User: What surface of this PqqD family protein from Thomasclavelia does the nanobody cover?

Target: MKIKPGFIIRKLADNYVVVPVNNQNEFQGMIQLNQTGAFIWQQLEAGKNEDEILSLMLEKYEISLEKAKEDITLFIEKLRKDNLIDE

Starting nanobody: QVQLQESGGGLVQAGGSLRLSCAASGRTFSISVMGWFRQAPGTEREFVAAISWSGGSAYYADSVKGRFTISIDKAKNTVYLQMNSLKPEDTAVYYCAAHERSGSLYITHYWGQGTQVTVSS

Backbone model:
């Protein structure tokens, strides 16, 4: 699975913002992500699967397995709802 | 709920300047990021600029870099877009957008009503 092309992610102070560029997709808005959400977004952009992302989160953060799985699942579900992901 | 009202649009000659304002009302204590989009007839809404509510960080679309400046006045709950060196291609309805601060991984935004900018040659 992979995020559709045509987005830029940027850090704005304590938040990350994702905006569409170059009319490569139909999403007409911007997305605010926290630091964990930005990490997951960037791994999906790199083409990582859920298991790879889970392993990286557990290595990078002091987070439980259960919380990391929940965060990844909720994040991907929101991407599907907004039609931002190619499976 | 946050309500957004844009103002400051109008007709201006190419090379001229305009300053757009977007006043936020309602539950404004929670705003985290504000931004501007624009839509010309027959096109999709296009990102223009965004700024953190702290005022320390801004990001611009390539088409407006160096010409447009986004800023905020937290005391007035207002975001501004200073538009200089305007071109006919900048003609559009300009929409204000805002996000509320949240612990959530992923948030979408509120829209304003829009203000028309027309740049004549």
């Amino acid at each position: 699975m992979k995020i559709k092309p045509g987005f830029i992610i940027r850090k704005l102070a304590d938040n990350y913002v994702v905006v569409p560029v170059n009319n490569q997709n139909e999403f007409q808005g911007m997305i605010q992500l926290n630091q964990t959400g930005a990490f997951i977004w960037q791994q999906l952009e790199a083409g990582k699967n859920e298991d790879e992302i889970l392993s990286l989160m557990l290595e990078k953060y002091e987070i439980s397995l259960e919380k990391a799985k929940e965060d990844i699942t909720l994040f991907i579900e929101k991407l599907r709802k907004d039609n931002l992901i190619d499976e | 709920q946050v309500q957004l009202q844009e103002s400051g649009g109008g007709l201006v000659q190419a090379g001229g300047s305009l300053r757009l304002s977007c006043a936020a009302s309602g539950r404004t204590f929670s705003i985290s990021v504000m931004g501007w989009f624009r839509q010309a007839p027959g096109t999709e809404r296009e990102f223009v600029a965004a700024i953190s509510w702290s005022g320390g960080s801004a990001y611009y679309a390539d088409s407006v870099k160096g010409r447009f400046t986004i800023s905020i006045d937290k005391a007035k709950n207002t975001v501004y877009l200073q538009m200089n060196s305007l071109k006919p291609e900048d003609t559009a309805v300009y929409y204000c957008a805002a996000h509320e601060r949240s612990g959530s991984l992923y948030i979408t935004h509120y829209w304003g009503q829009g203000t028309q900018v027309t740049v004549s040659s």

Reply: It covers the strands carrying target L12, V17, V19 and I31 to L33, the adjoining Q28 to M30 loop, and a helical face including F75, K78 and L79. None of these binders has been made or assayed, so structures and binding effects alike are predictions. Nanobody numbering is sequential, and each trial changes the baseline, meaning the best design so far.

User: Binder H109, in CDR3, lies against target G29 and M30 and hydrogen bonds to the M30 backbone. Does H109K retain less affinity than the starting design?

Reply: No, it is predicted to hold more, and becomes the baseline. K109 has no lasting target contact, but binder S104 gains a backbone hydrogen bond with target N34, H99 bonds to Q32, and L105 leaves T36 and D71 for I31. The benefit probably comes from CDR3 resettling.

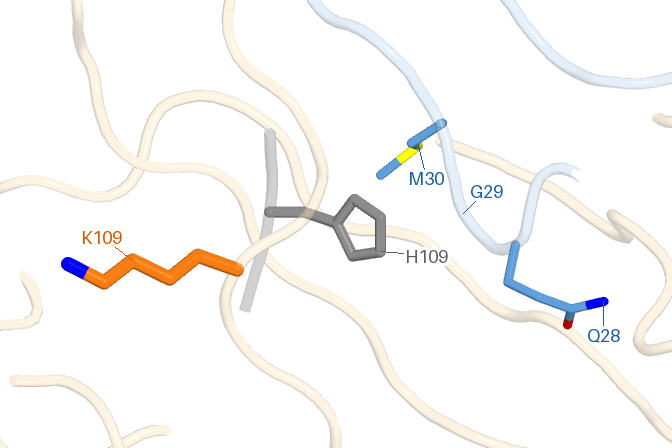
Binder H109K is shown near target Q28, G29 and M30, with the old side chain gray, the new orange and the target blue. These views use one predicted model apiece and draw its polar contacts as dashes; the text follows the consensus of the predictions, so the two can differ.

User: Binder S104, in CDR3, has that backbone bond with target N34. Would S104Q be considered affinity-maturing?

Reply: Yes, it matures predicted affinity and is carried forward. Glutamine keeps the bond and reaches target D71 and F75, suggesting that its length bridges the gap to the helix.

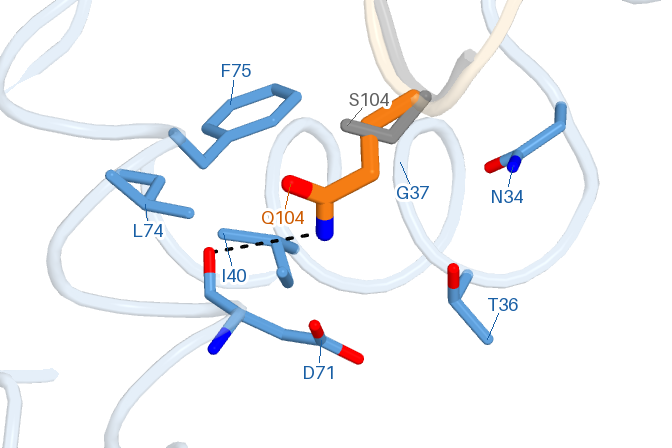
Binder S104Q is shown with target N34, D71 and F75.

User: Binder S32, in CDR1, hydrogen bonds to target Q32. Does S32D improve complementarity?

Reply: No, modelled binding worsens sharply. Aspartate bonds to both N15 and Q32, but binder H99 loses its bond to Q32. Neutral partners may compensate poorly for stripping water from a charged group.

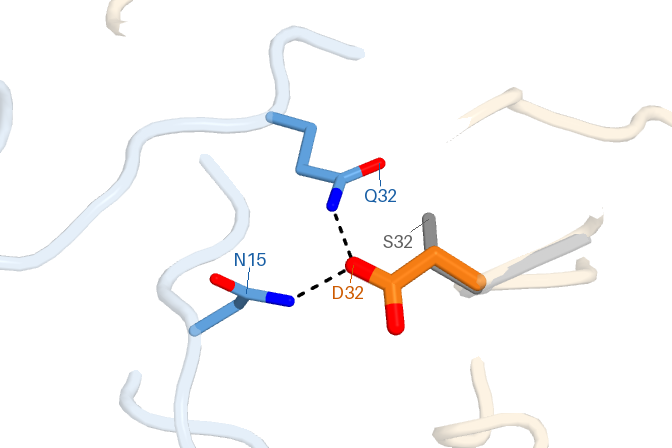
Binder S32D is shown with target N15 and Q32.

User: Binder V33, in CDR1, rests on target N15, V17 and M30. Is V33I bad news for binding?

Reply: No, predicted binding rises, and V33I joins H109K and S104Q in the baseline. Isoleucine contacts L12, M30 and Q32, and its extra carbon plausibly fits this largely hydrophobic patch better.

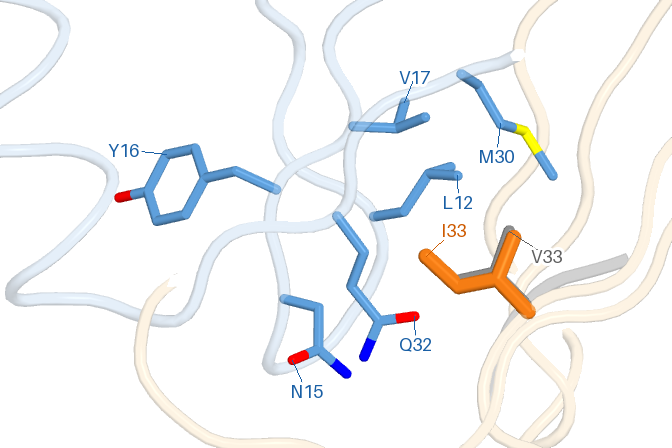
Binder V33I is shown with target L12, V17, M30 and Q32.

User: Binder T108, in CDR3, hydrogen bonds to the target M30 backbone through both backbone and side chain. Does T108I retain less affinity than the baseline?

Reply: Yes, far less is predicted. Isoleucine keeps the backbone bond and leans on M30, but has no hydroxyl. Nonpolar contact seems a poor substitute for that second bond.

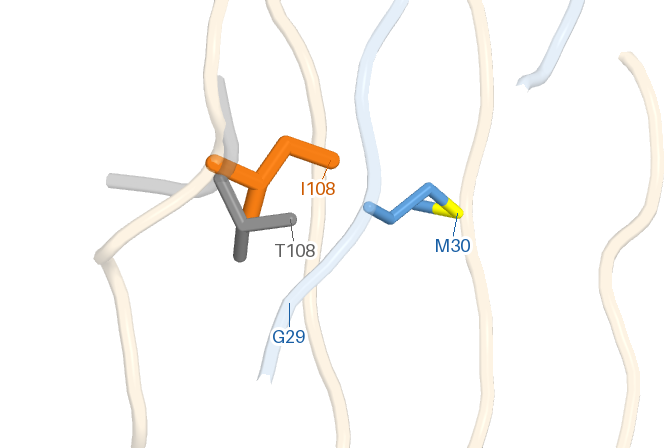
Binder T108I is shown with target G29 and M30.

User: Binder H99, in CDR3, lies along target M30, I31 and Q32, bonding to Q32 and the M30 backbone. Would H99G mature affinity?

Reply: No, it erodes computed affinity. Glycine only grazes M30 and Q32, so the likely cost is losing a ring that supplies both packing and hydrogen bonds.

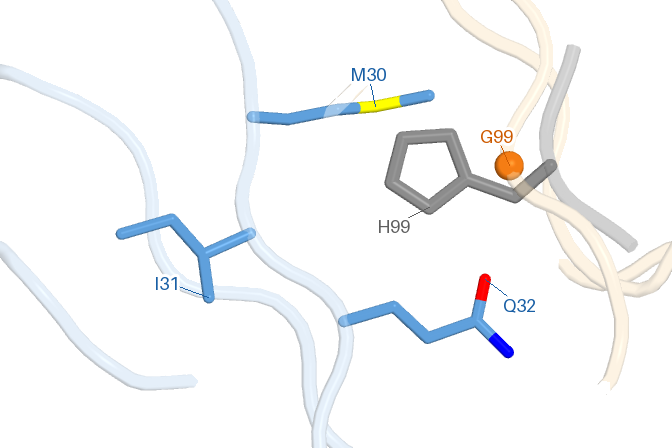
Binder H99G is shown with target M30, I31 and Q32.

User: Binder Q104 touches target N34, D71 and F75, with a backbone bond to N34. Does Q104G improve the fit?

Reply: No, predicted binding is much worse. The helix contacts vanish, as do the backbone bonds from binder positions 103 and 104 to N34. Glycine's flexibility may loosen this stretch of CDR3.

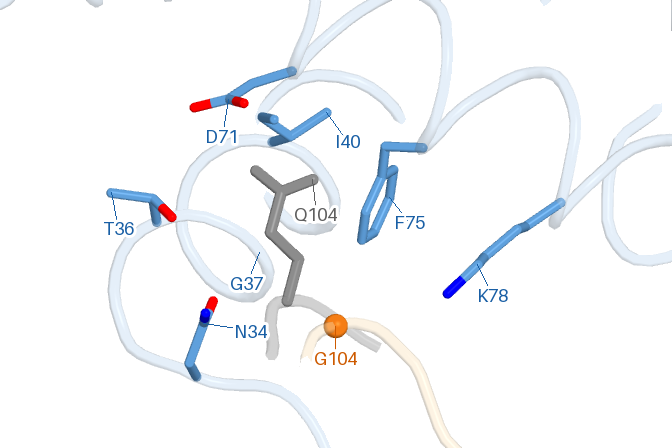
Binder Q104G is shown with target N34, D71 and F75.

User: Binder S52, in CDR2, sits against target L12. Does S52Y spell trouble for binding?

Reply: Yes, modelled binding suffers badly. Tyrosine contacts A13 instead, while binder I33 loses L12 and S57 stops packing against A13. The ring probably crowds its neighbors off the target.

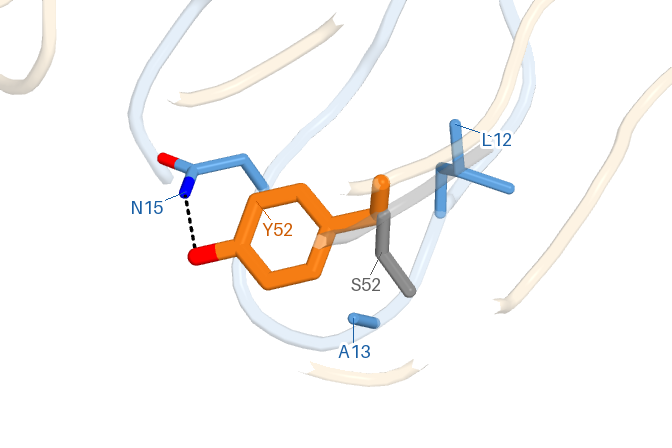
Binder S52Y is shown with target L12 and A13.

User: Back at binder T108, with its two bonds to target M30, does T108P retain less affinity?

Reply: Yes, the prediction is much less. Proline touches M30 but makes neither bond, consistent with having no backbone NH and no hydroxyl.

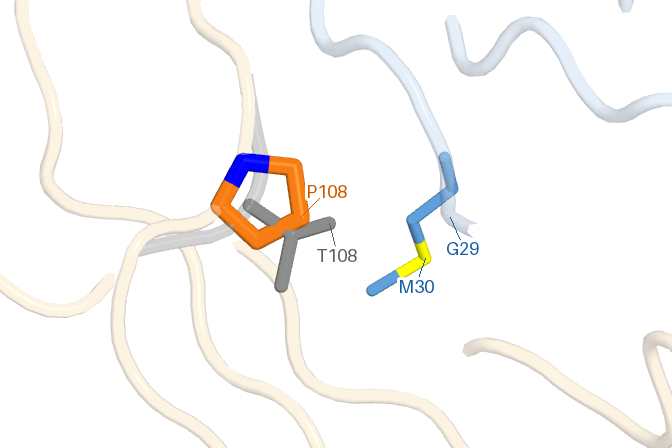
Binder T108P is shown with target G29 and M30.

User: Binder A50, in CDR2, only brushes target L12 and M30. Is A50I an affinity-maturing substitution?

Reply: No, predicted affinity erodes steeply. Isoleucine adds packing against L12 and V17, so the contacts do not explain the loss. The space may be too tight for a branched side chain.

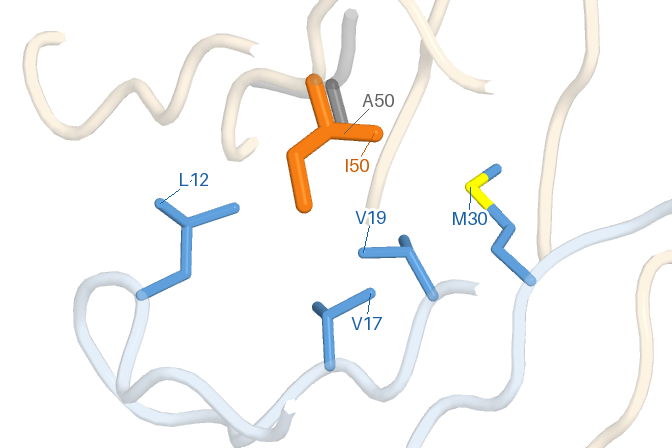
Binder A50I is shown with target L12, V17 and M30.

User: Binder I107, in CDR3, rests against target F27 and D82. Does I107Y improve complementarity?

Reply: No, computed binding worsens. Tyrosine keeps both contacts, adds I31, K78 and L84, and hydrogen bonds to D82. These gains leave the decline unexplained, though accommodating the ring might strain the loop.

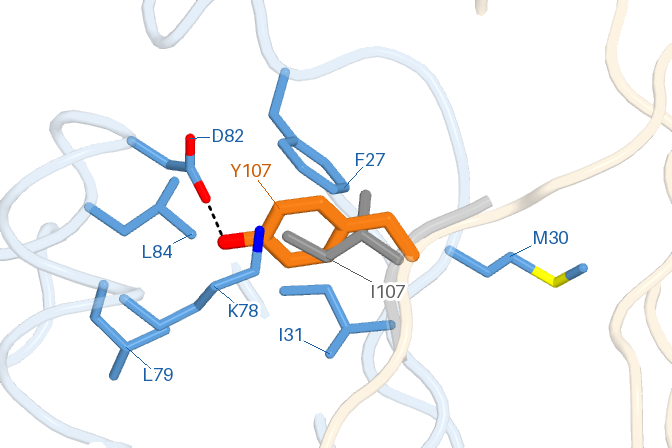
Binder I107Y is shown with target F27, K78, D82 and L84.

User: Binder L105, in CDR3, nestles among target I31, L33, F75, K78 and L79. Is L105W bad news?

Reply: Yes, binding is expected to suffer. Tryptophan also reaches W41 and L84, but binder Q104 loses D71 and H99 loses its bond to Q32. The larger group may fit this hydrophobic pocket only by displacing the loop.

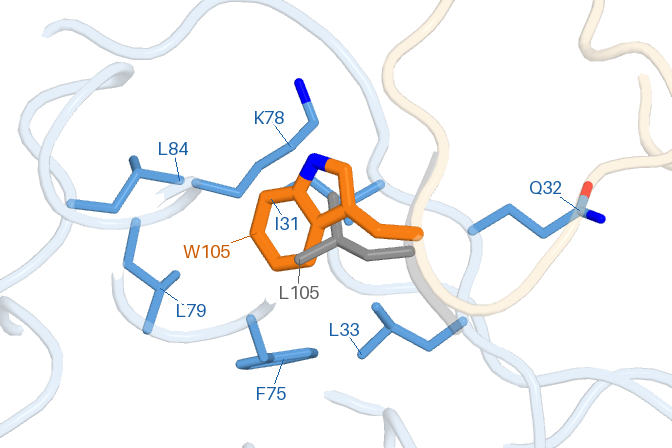
Binder L105W is shown with target I31, L33, F75 and L79.

User: Binder I33 contacts target L12, M30 and Q32. Does I33F retain less affinity than the baseline?

Reply: Yes, it is predicted to retain far less. Phenylalanine picks up N15, Y16 and V17 but gives up M30, which both valine and isoleucine touch. The patch seems to suit a compact aliphatic shape.

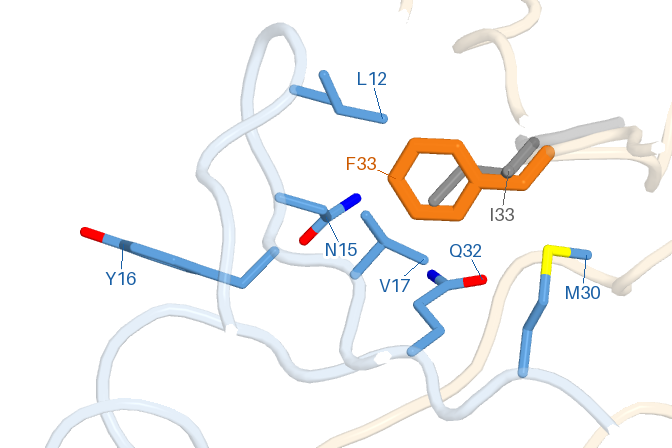
Binder I33F is shown with target L12, N15, V17 and M30.

User: Returning to binder S52, against target L12, would S52L mature affinity?

Reply: No, modelled affinity falls a long way. Leucine touches L12 and A13, but binder I33 and S57 lose the same packing as with tyrosine, again suggesting too much bulk.

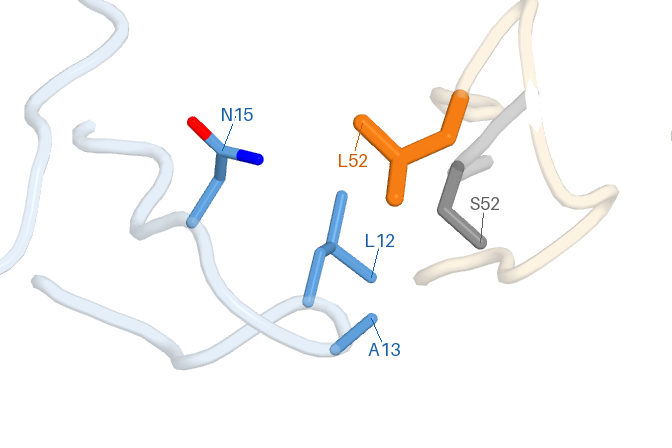
Binder S52L is shown with target L12 and A13.

User: Does T108D improve the fit where the binder's threonine bonds twice to target M30?

Reply: No, predicted binding deteriorates greatly. Aspartate loses both bonds and merely skims target K78. A carboxylate cannot donate a hydrogen bond as the hydroxyl can, which probably unseats it.

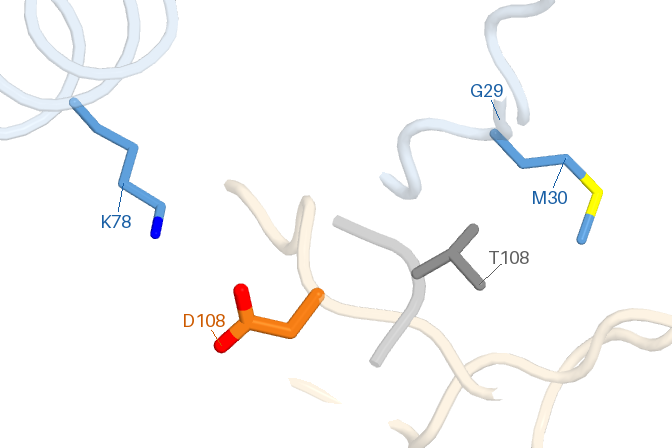
Binder T108D is shown with target G29, M30 and K78.

User: Binder A50 has just light contact with target L12 and M30. Is A50S bad news for binding?

Reply: No, the predicted effect is about neutral, and the baseline keeps alanine. Serine lightly touches L12, V17 and M30. Given the isoleucine result, size seems to matter more than polarity here.

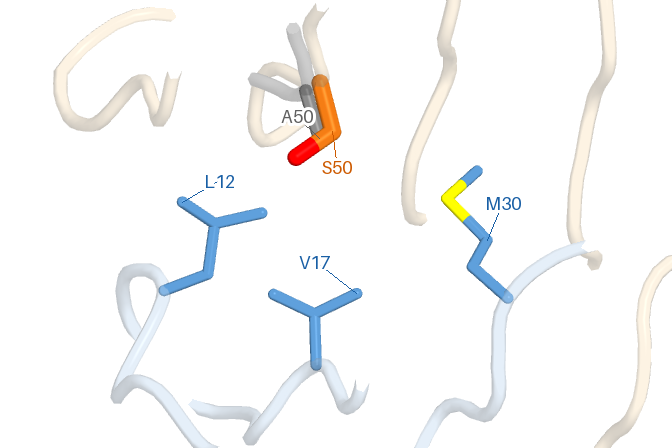
Binder A50S is shown with target L12, V17 and M30.

User: Binder G35, in CDR1, scarcely meets target M30. Does G35R retain less affinity?

Reply: Yes, far less is predicted. The variant has no reliably modelled binding position, so its contacts are unknown. Arginine may simply find no room.

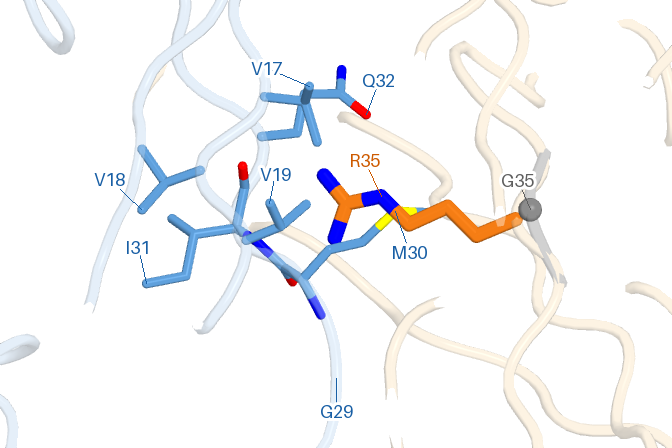
Binder G35R is overlaid on the baseline's pose, near target V17, V19 and M30.

User: Would T108V mature affinity, in place of the binder threonine doubly bonded to target M30?

Reply: No, computed affinity drops heavily. Valine keeps the backbone bond and touches M30. Since it nearly matches threonine in shape, this points to the hydroxyl, which every variant tried here lacks.

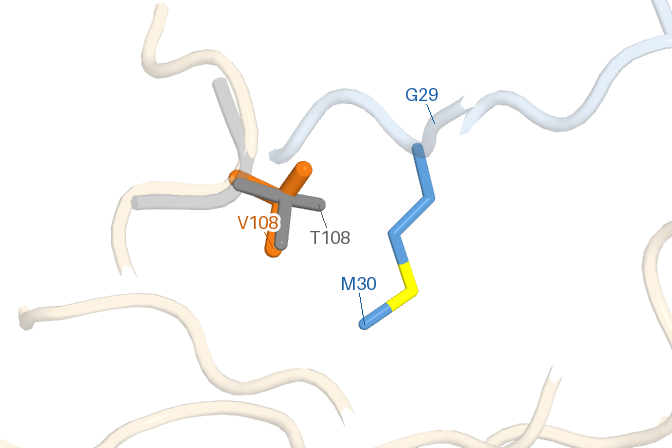
Binder T108V is shown with target G29 and M30.

User: Does G35S improve complementarity where the binder's glycine brushes target M30?

Reply: No, predicted binding worsens, though less than with arginine. Serine still hardly touches M30, while binder S52 loses L12 and H99 loses I31. Even a small side chain may nudge its neighbors out of place.

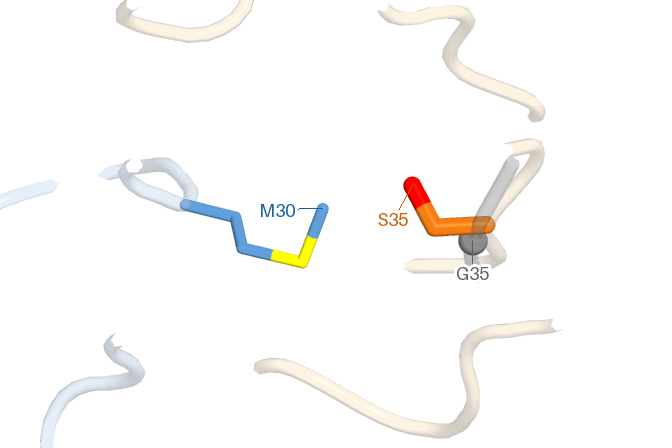
Binder G35S is shown with target M30.

User: Which design comes out best overall?

Reply: The one carrying V33I, S104Q and H109K. It is predicted to bind far better than the starting nanobody, with moderate confidence in the modelled interface.

Final nanobody: QVQLQESGGGLVQAGGSLRLSCAASGRTFSISIMGWFRQAPGTEREFVAAISWSGGSAYYADSVKGRFTISIDKAKNTVYLQMNSLKPEDTAVYYCAAHERSGQLYITKYWGQGTQVTVSS

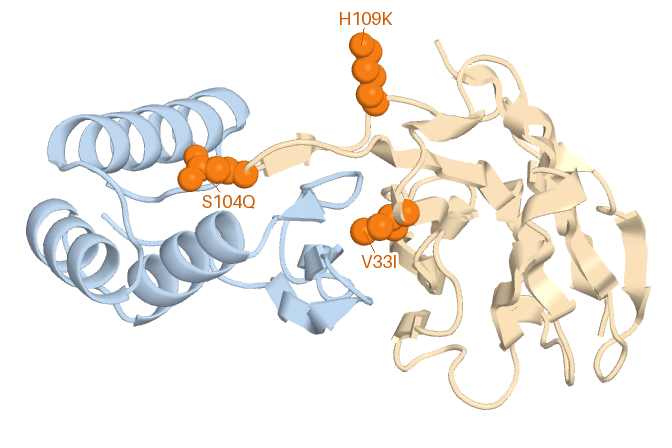
The final complex is shown with the target pale blue, the binder pale orange and the substituted side chains as orange spheres.

User: What does this target want from a binder?

Reply: The predictions favor a CDR3 that follows the target's M30 to N34 stretch, with backbone hydrogen bonds from binder positions 108 to M30, 106 to Q32 and 104 to N34. They favor threonine's hydroxyl at 108, histidine over glycine at 99, glutamine reaching the helix from 104, and lysine over histidine at 109. Medium aliphatic side chains suit the hydrophobic sites: leucine at 105 in the pocket by target L33 and F75, isoleucine at 107 against F27, and isoleucine at 33 against L12 and M30.

Binder positions 35, 50 and 52 fare best when small, and 32 as a neutral serine. The predictions disfavor aromatic rings at 33, 52, 105 and 107, aspartate at 32 or 108, and glycine at 104. Extra contacts alone are a poor guide, especially when they cost a hydrogen bond or a neighbor's packing.